The target was a bacterial repeat domain-containing protein from a Deltaproteobacteria bacterium.

Target sequence: MVVSITVIGAGAVRVPALNSTCHGSCSFPVAPGSIIRLDVADDVPTSFAGWSGACAGTGVCDLVVRERVSVAATFAPSPNG

Starting antibody Fv, numbered sequentially along each chain: VH: QVQLVQSGAEVKKPGSSVKVSCKASGGTFDNYAISWVRQAPGQGLEWMGWIVPIVGKANYAQKFQGRVIITADESSNTAYMELNSLKSEDTAVYYCAKEMDNDNPNDPASSTNAFAIWGQGTMVTVSS VL: DIVLTQTPLSLPVSLGDQASISCRSSQSLFKKGWGNFLHWYLQKPGQSPKLLIYKASNRASGVPDRFSGSGSGTDFTLKISRVEAEDLGVYFCSQDYNVDSYTFGAGTKLELK

All structures and binding outcomes described here were predicted computationally, and none was measured.

## Step 1: VH N102G and VL F37Y

In this model, VH N102G with VL F37Y appeared to leave the binder far worse at binding the target. VH Asn102, in CDR-H3, had hydrogen-bonded to the target backbone at His23 and Ser25, which a glycine cannot do through a side chain. VL Phe37 had rested against target Ala10. The variant could not be placed reliably, so the cause remained uncertain, and the starting design stayed the incumbent.

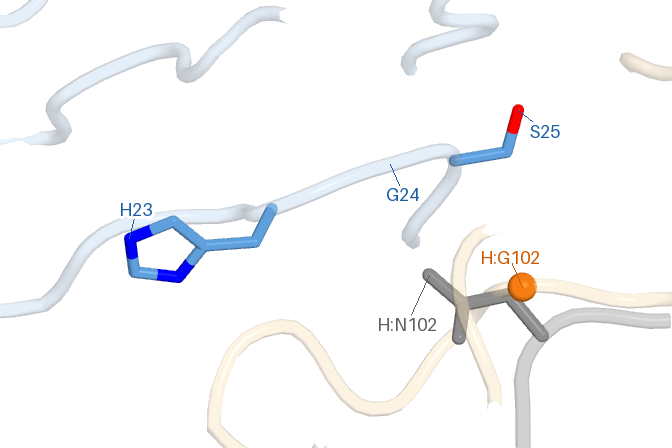
VH N102G laid onto the earlier pose near target His23, Gly24 and Ser25, with the old side chain gray, the new orange and the target blue. These views use one predicted model apiece and draw its polar contacts as dashes; only those that persist from model to model count as bonds in the text.

## Step 2: VH S111T

Variant VH S111T showed a large loss in predicted affinity and was discarded. VH Ser111 had only grazed target His23 and Gly24, and the variant had no dependable pose. Threonine's extra methyl group may have crowded CDR-H3, but the contacts did not establish this.

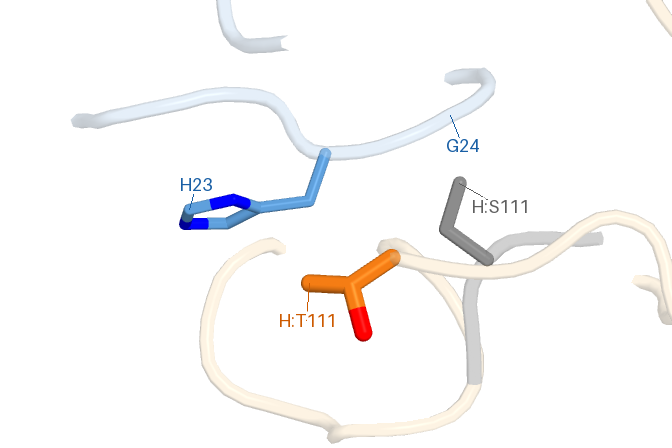
VH S111T beside target His23 and Gly24.

## Step 3: VH P108S and VL K31Y

Introducing VH P108S and VL K31Y was predicted to raise binding, and this variant became the incumbent. VH Ser108 lay against target His23, as the proline had. In CDR-L1, VL Tyr31 kept the lysine's contacts with target Ala10 and Thr46 and added Pro45, while VL Val99 reached target Ala76. Aromatic rings pack well on proline, a plausible source of the gain, although neither edit was tested alone.

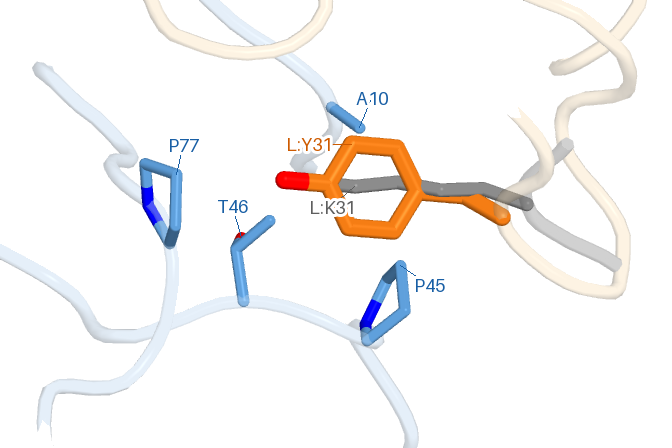
VL K31Y with target Ala10, Pro45, Thr46 and Pro77.

## Step 4: VH N31M and VH E99W

Our model suggested that VH N31M with VH E99W severely hindered recognition of the target, and both were dropped. VH Asn31, in CDR-H1, had hydrogen-bonded to the target backbone at Ile5 and Cys26 and, through its own backbone, to Thr6. Methionine, lacking the amide, merely brushed this site. VH Trp99 packed on target Ile8, which the glutamate had scarcely reached, but VH Asn102 and Asn106 lost hydrogen bonds. The new packing apparently could not replace the polar network.

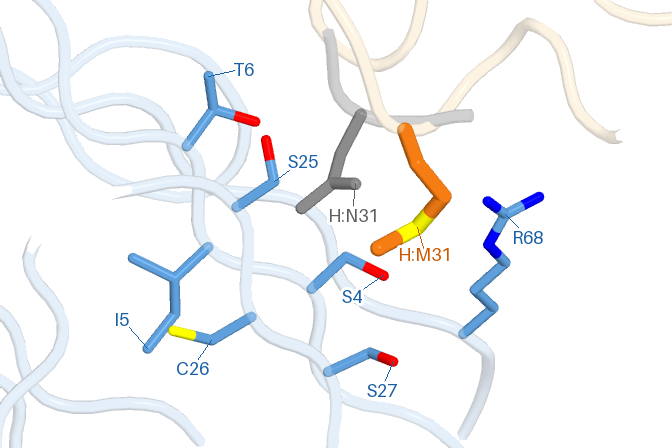
VH N31M among target Ser4, Ile5, Thr6, Ser25, Cys26 and Ser27.

## Step 5: VH V55D and VH K57S

VH V55D with VH K57S appeared to make the modelled binder much worse at binding, leaving the incumbent in place. In CDR-H2, VH Val55 had covered target Ser52, Gly53, Ser70 and Val71, and VH Lys57 had leaned on Ser52. No credible pose emerged. Burying a carboxylate against this uncharged patch would be costly, though the shorter serine may also have contributed.

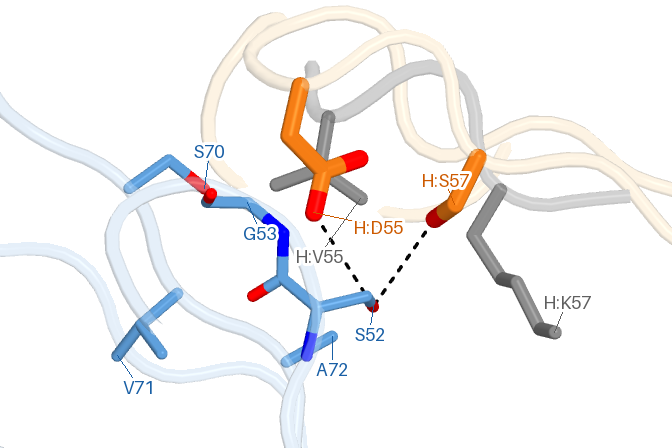
VH V55D and VH K57S near target Ser52, Gly53, Ser70, Val71 and Ala72.

## Step 6: VH P105K and VL Y97T

The variant carrying VH P105K and VL Y97T lost computed affinity and was set aside. VH Pro105 had packed on target Cys26 and hydrogen-bonded to His23 through its backbone, whereas lysine made no lasting contact. VH Asn102 also lost its bond to target Ser25, perhaps because the loop had loosened. VL Thr97 hardly reached target Pro77, on which the tyrosine had rested. Either edit could have been responsible.

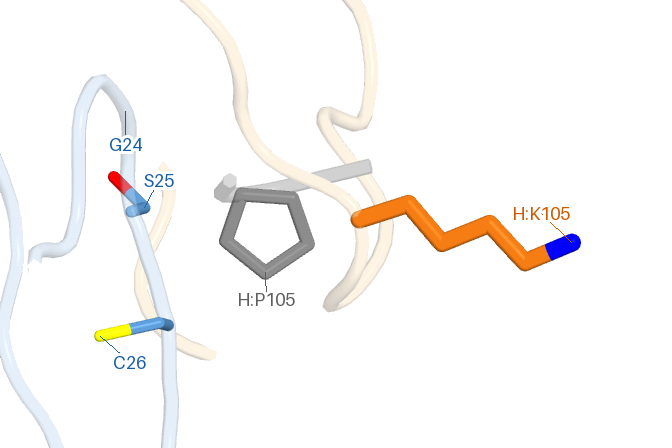
VH P105K near target Gly24, Ser25 and Cys26.

## Step 7: VL D100V

Introducing VL D100V was predicted to lower binding, so the aspartate stayed. It had lightly touched target Ala76 from CDR-L3, while valine made no persistent contact. Elsewhere, gains including a salt bridge between VH Glu74 and target Arg68 came with the loss of contacts from VH Asn102 to target Gly24 and Ser25, and from VL Val99 to Ala76. Hydrophobicity alone seemed insufficient here.

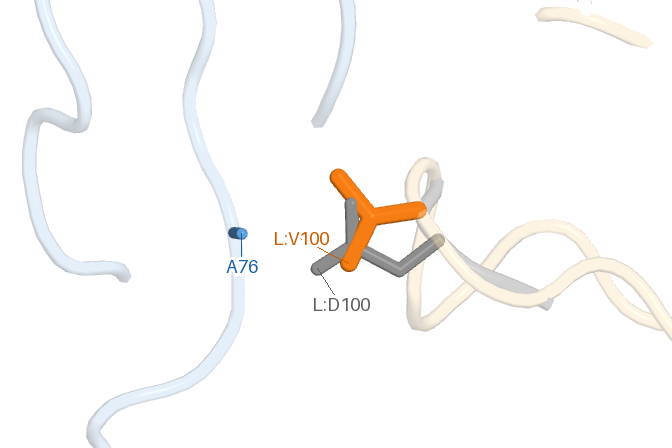
VL D100V near target Ala76.

## Step 8: VH I54K and VH N106K

The model suggested that VH I54K with VH N106K greatly hindered recognition, and neither was retained. VH Ile54 had packed on target Ser70, and the backbone of VH Asn106 had hydrogen-bonded to target His23. Long, charged side chains may have suited these sites poorly, but without a trustworthy pose this remained conjecture.

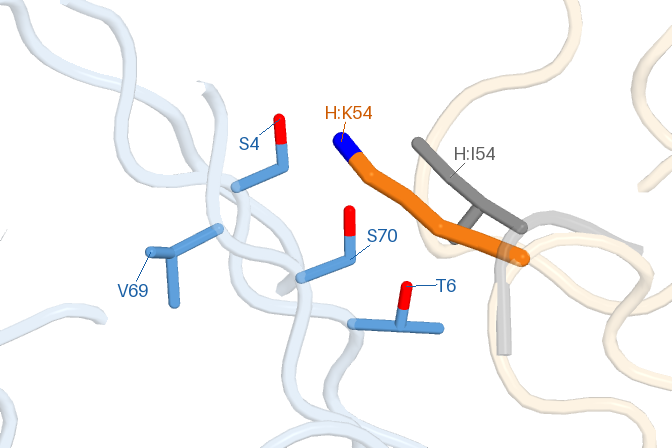
VH I54K laid onto the earlier pose near target Ser4, Thr6, Val69 and Ser70.

## Step 9: VL W34Y

In this model, VL W34Y appeared to leave the binder better at binding the target, and the variant became the incumbent. Tyrosine kept the tryptophan's packing on target Ala10, Gly11, His23 and Pro45, gave up Val44, and added hydrogen bonds to the Gly11 backbone and to His23. The salt bridge from VH Glu74 to target Arg68 reappeared, while VH Pro105 and Asn106 each lost a bond to His23. A ring bearing a hydroxyl probably suited this partly polar site better.

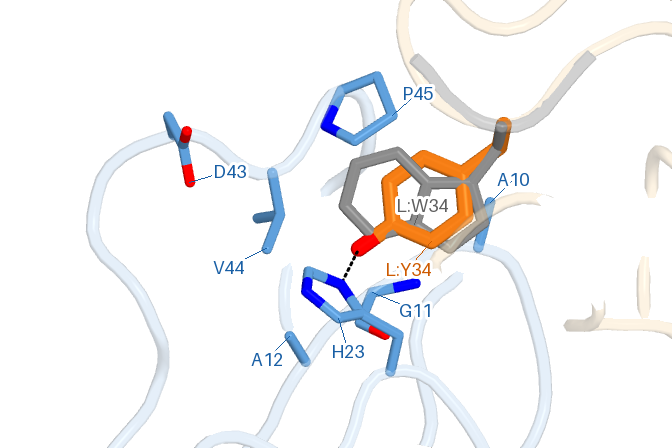
VL W34Y among target Ala10, Gly11, His23, Val44 and Pro45.

## Step 10: VH M100I and VL D100W

The pair VH M100I and VL D100W gave a gain in predicted affinity, and both were carried forward. Neither methionine nor isoleucine at VH 100 held any contact with the target. VL Trp100, however, spread across target Ala49, Thr74 and Ala76, where aspartate had only skimmed Ala76. The broad indole probably reached a surface that valine could not, although an indirect effect of the VH edit was not excluded.

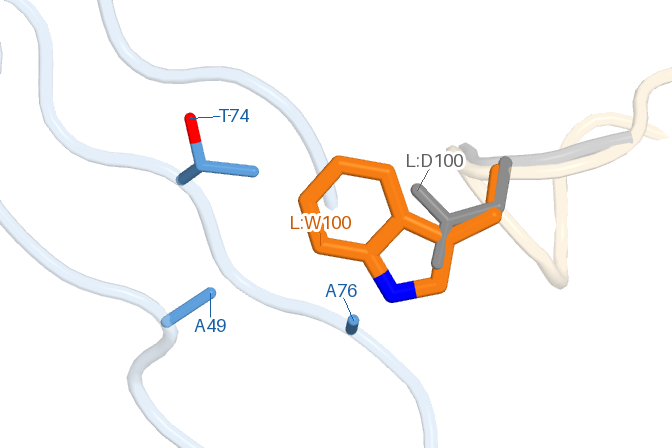
VL D100W against target Ala49, Thr74 and Ala76.

## Step 11: VL Y31L and VL Y34W

Introducing VL Y31L and VL Y34W lowered predicted binding, and both tyrosines were kept. VL Leu31 retained target Pro45 but lost Ala10 and Thr46. VL Trp34 preserved the packing but not the hydrogen bonds to target Gly11 and His23, while VH Asn106 regained its bond to His23. Because step 9 had already favored tyrosine at VL 34, the cost of leucine remained unresolved.

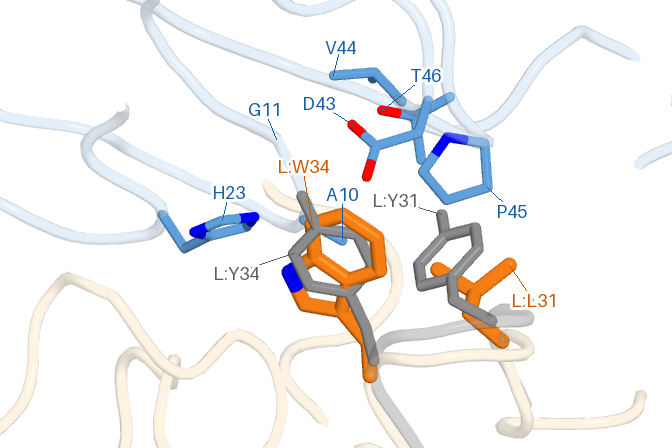
VL Y31L and VL Y34W with target Ala10, Gly11, His23, Pro45 and Thr46.

## Step 12: VH N31T and VH N106D

Our model suggested that VH N31T with VH N106D hindered recognition, and the incumbent stood. VH Thr31 kept the backbone bond to target Thr6 and added one to Ser25, but lost the asparagine's bonds to the Ile5 and Cys26 backbone. VH Asp106, like its predecessor, only grazed target Thr21 and His23, and VH Val55 gained contact with target Ala72. The missing amide was the more visible explanation.

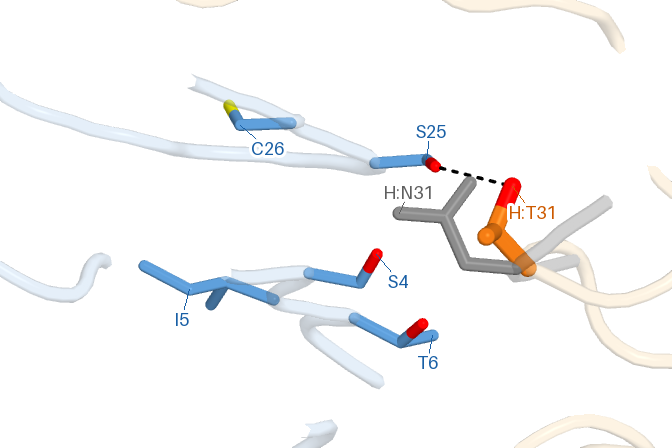
VH N31T with target Ser4, Ile5, Thr6, Ser25 and Cys26.

## Step 13: VH N31T and VL N98D

VH N31T with VL N98D appeared to leave the modelled binder worse at binding, and the pair was rejected. VH Thr31 again bonded to target Thr6 and Ser25 without bridging Ile5 and Cys26. VL Asp98 preserved the packing on target Pro77. VH Pro105 recovered a bond to target His23, but VL Tyr34 lost its bond to Gly11. The recurring decline implicated the threonine without isolating it.

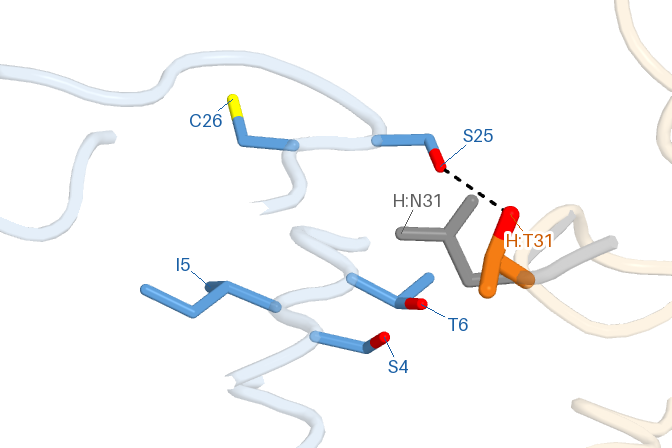
VH N31T, from the variant with VL N98D, near target Ile5, Thr6, Ser25 and Cys26.

## Step 14: VL F37H

Variant VL F37H gained computed affinity and became the incumbent. The phenylalanine had packed on target Ala10, whereas the smaller, more polar histidine only just reached it. The contacts did not explain the improvement.

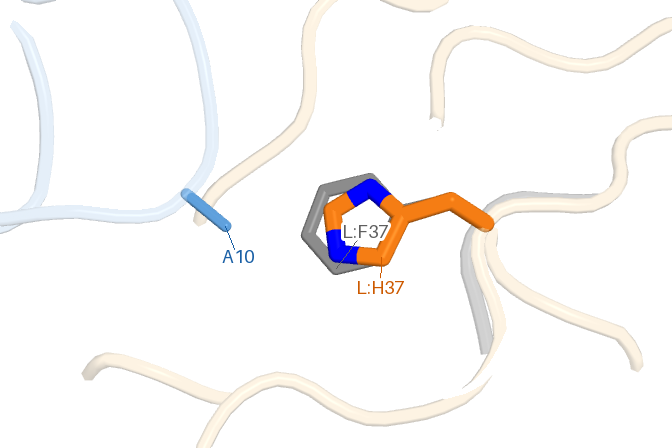
VL F37H beside target Ala10.

## Step 15: VL Y97I

Introducing VL Y97I was predicted to lower binding, so the tyrosine remained. Like threonine in step 6, isoleucine made only glancing contact with target Pro77, and VH Ser111 also lost its packing on target His23. Both replacements pointed to a preference for an aromatic ring against this proline.

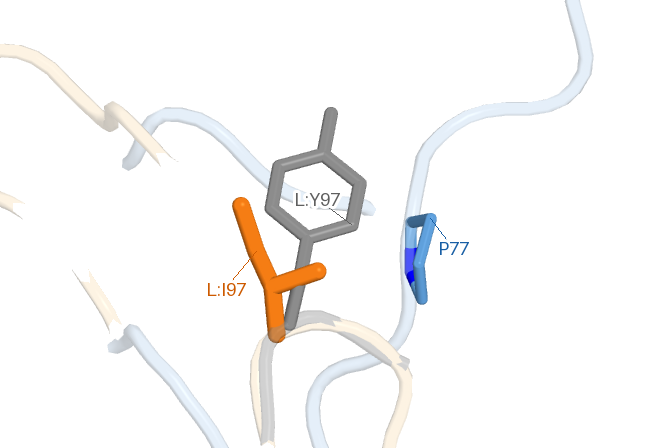
VL Y97I beside target Pro77.

## The final design and the target's preferences

The best design, from step 14, carried VH M100I and P108S with VL K31Y, W34Y, F37H and D100W. It had a confidently modelled interface and was predicted to bind far better than the starting design.

Final sequence: VH: QVQLVQSGAEVKKPGSSVKVSCKASGGTFDNYAISWVRQAPGQGLEWMGWIVPIVGKANYAQKFQGRVIITADESSNTAYMELNSLKSEDTAVYYCAKEIDNDNPNDSASSTNAFAIWGQGTMVTVSS VL: DIVLTQTPLSLPVSLGDQASISCRSSQSLFYKGYGNHLHWYLQKPGQSPKLLIYKASNRASGVPDRFSGSGSGTDFTLKISRVEAEDLGVYFCSQDYNVWSYTFGAGTKLELK

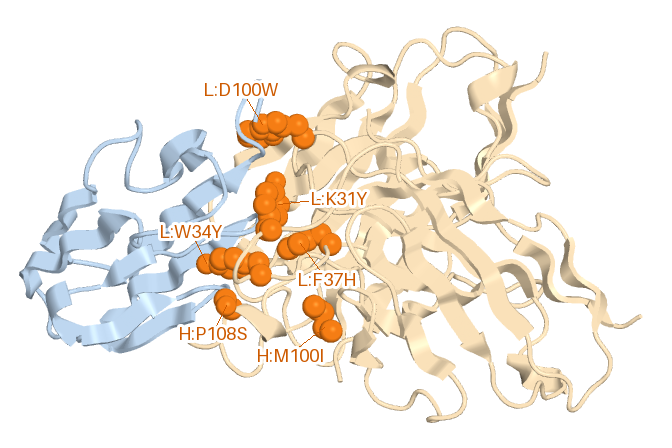
The final complex, with the target pale blue, the binder pale orange and side chains that differ from the start as orange spheres.

The predictions favored aromatic VL side chains over the target's alanines and prolines: Tyr31 on Ala10, Pro45 and Thr46, Tyr97 on Pro77, and Trp100 on Ala49, Thr74 and Ala76. At VL 34 they preferred tyrosine, which both packed and hydrogen-bonded at target Gly11 and His23. At VL 37 they preferred histidine to phenylalanine, for no evident reason.

In VH, they favored keeping the residues that engaged the target backbone: Asn31 at Ile5 and Cys26, and Pro105 and Ser111 at His23. Nonpolar CDR-H2 residues supplied the packing, with VH Trp50 and Val52 on target Ile8, and VH Ile54 and Val55 around target Ser70. The clearest changes to avoid were threonine at VH 111, isoleucine at VL 97 and valine at VL 100. Paired edits also argued, less directly, against charge at VH 54 or 55 and against replacing VH Asn31, Asn102 or Pro105.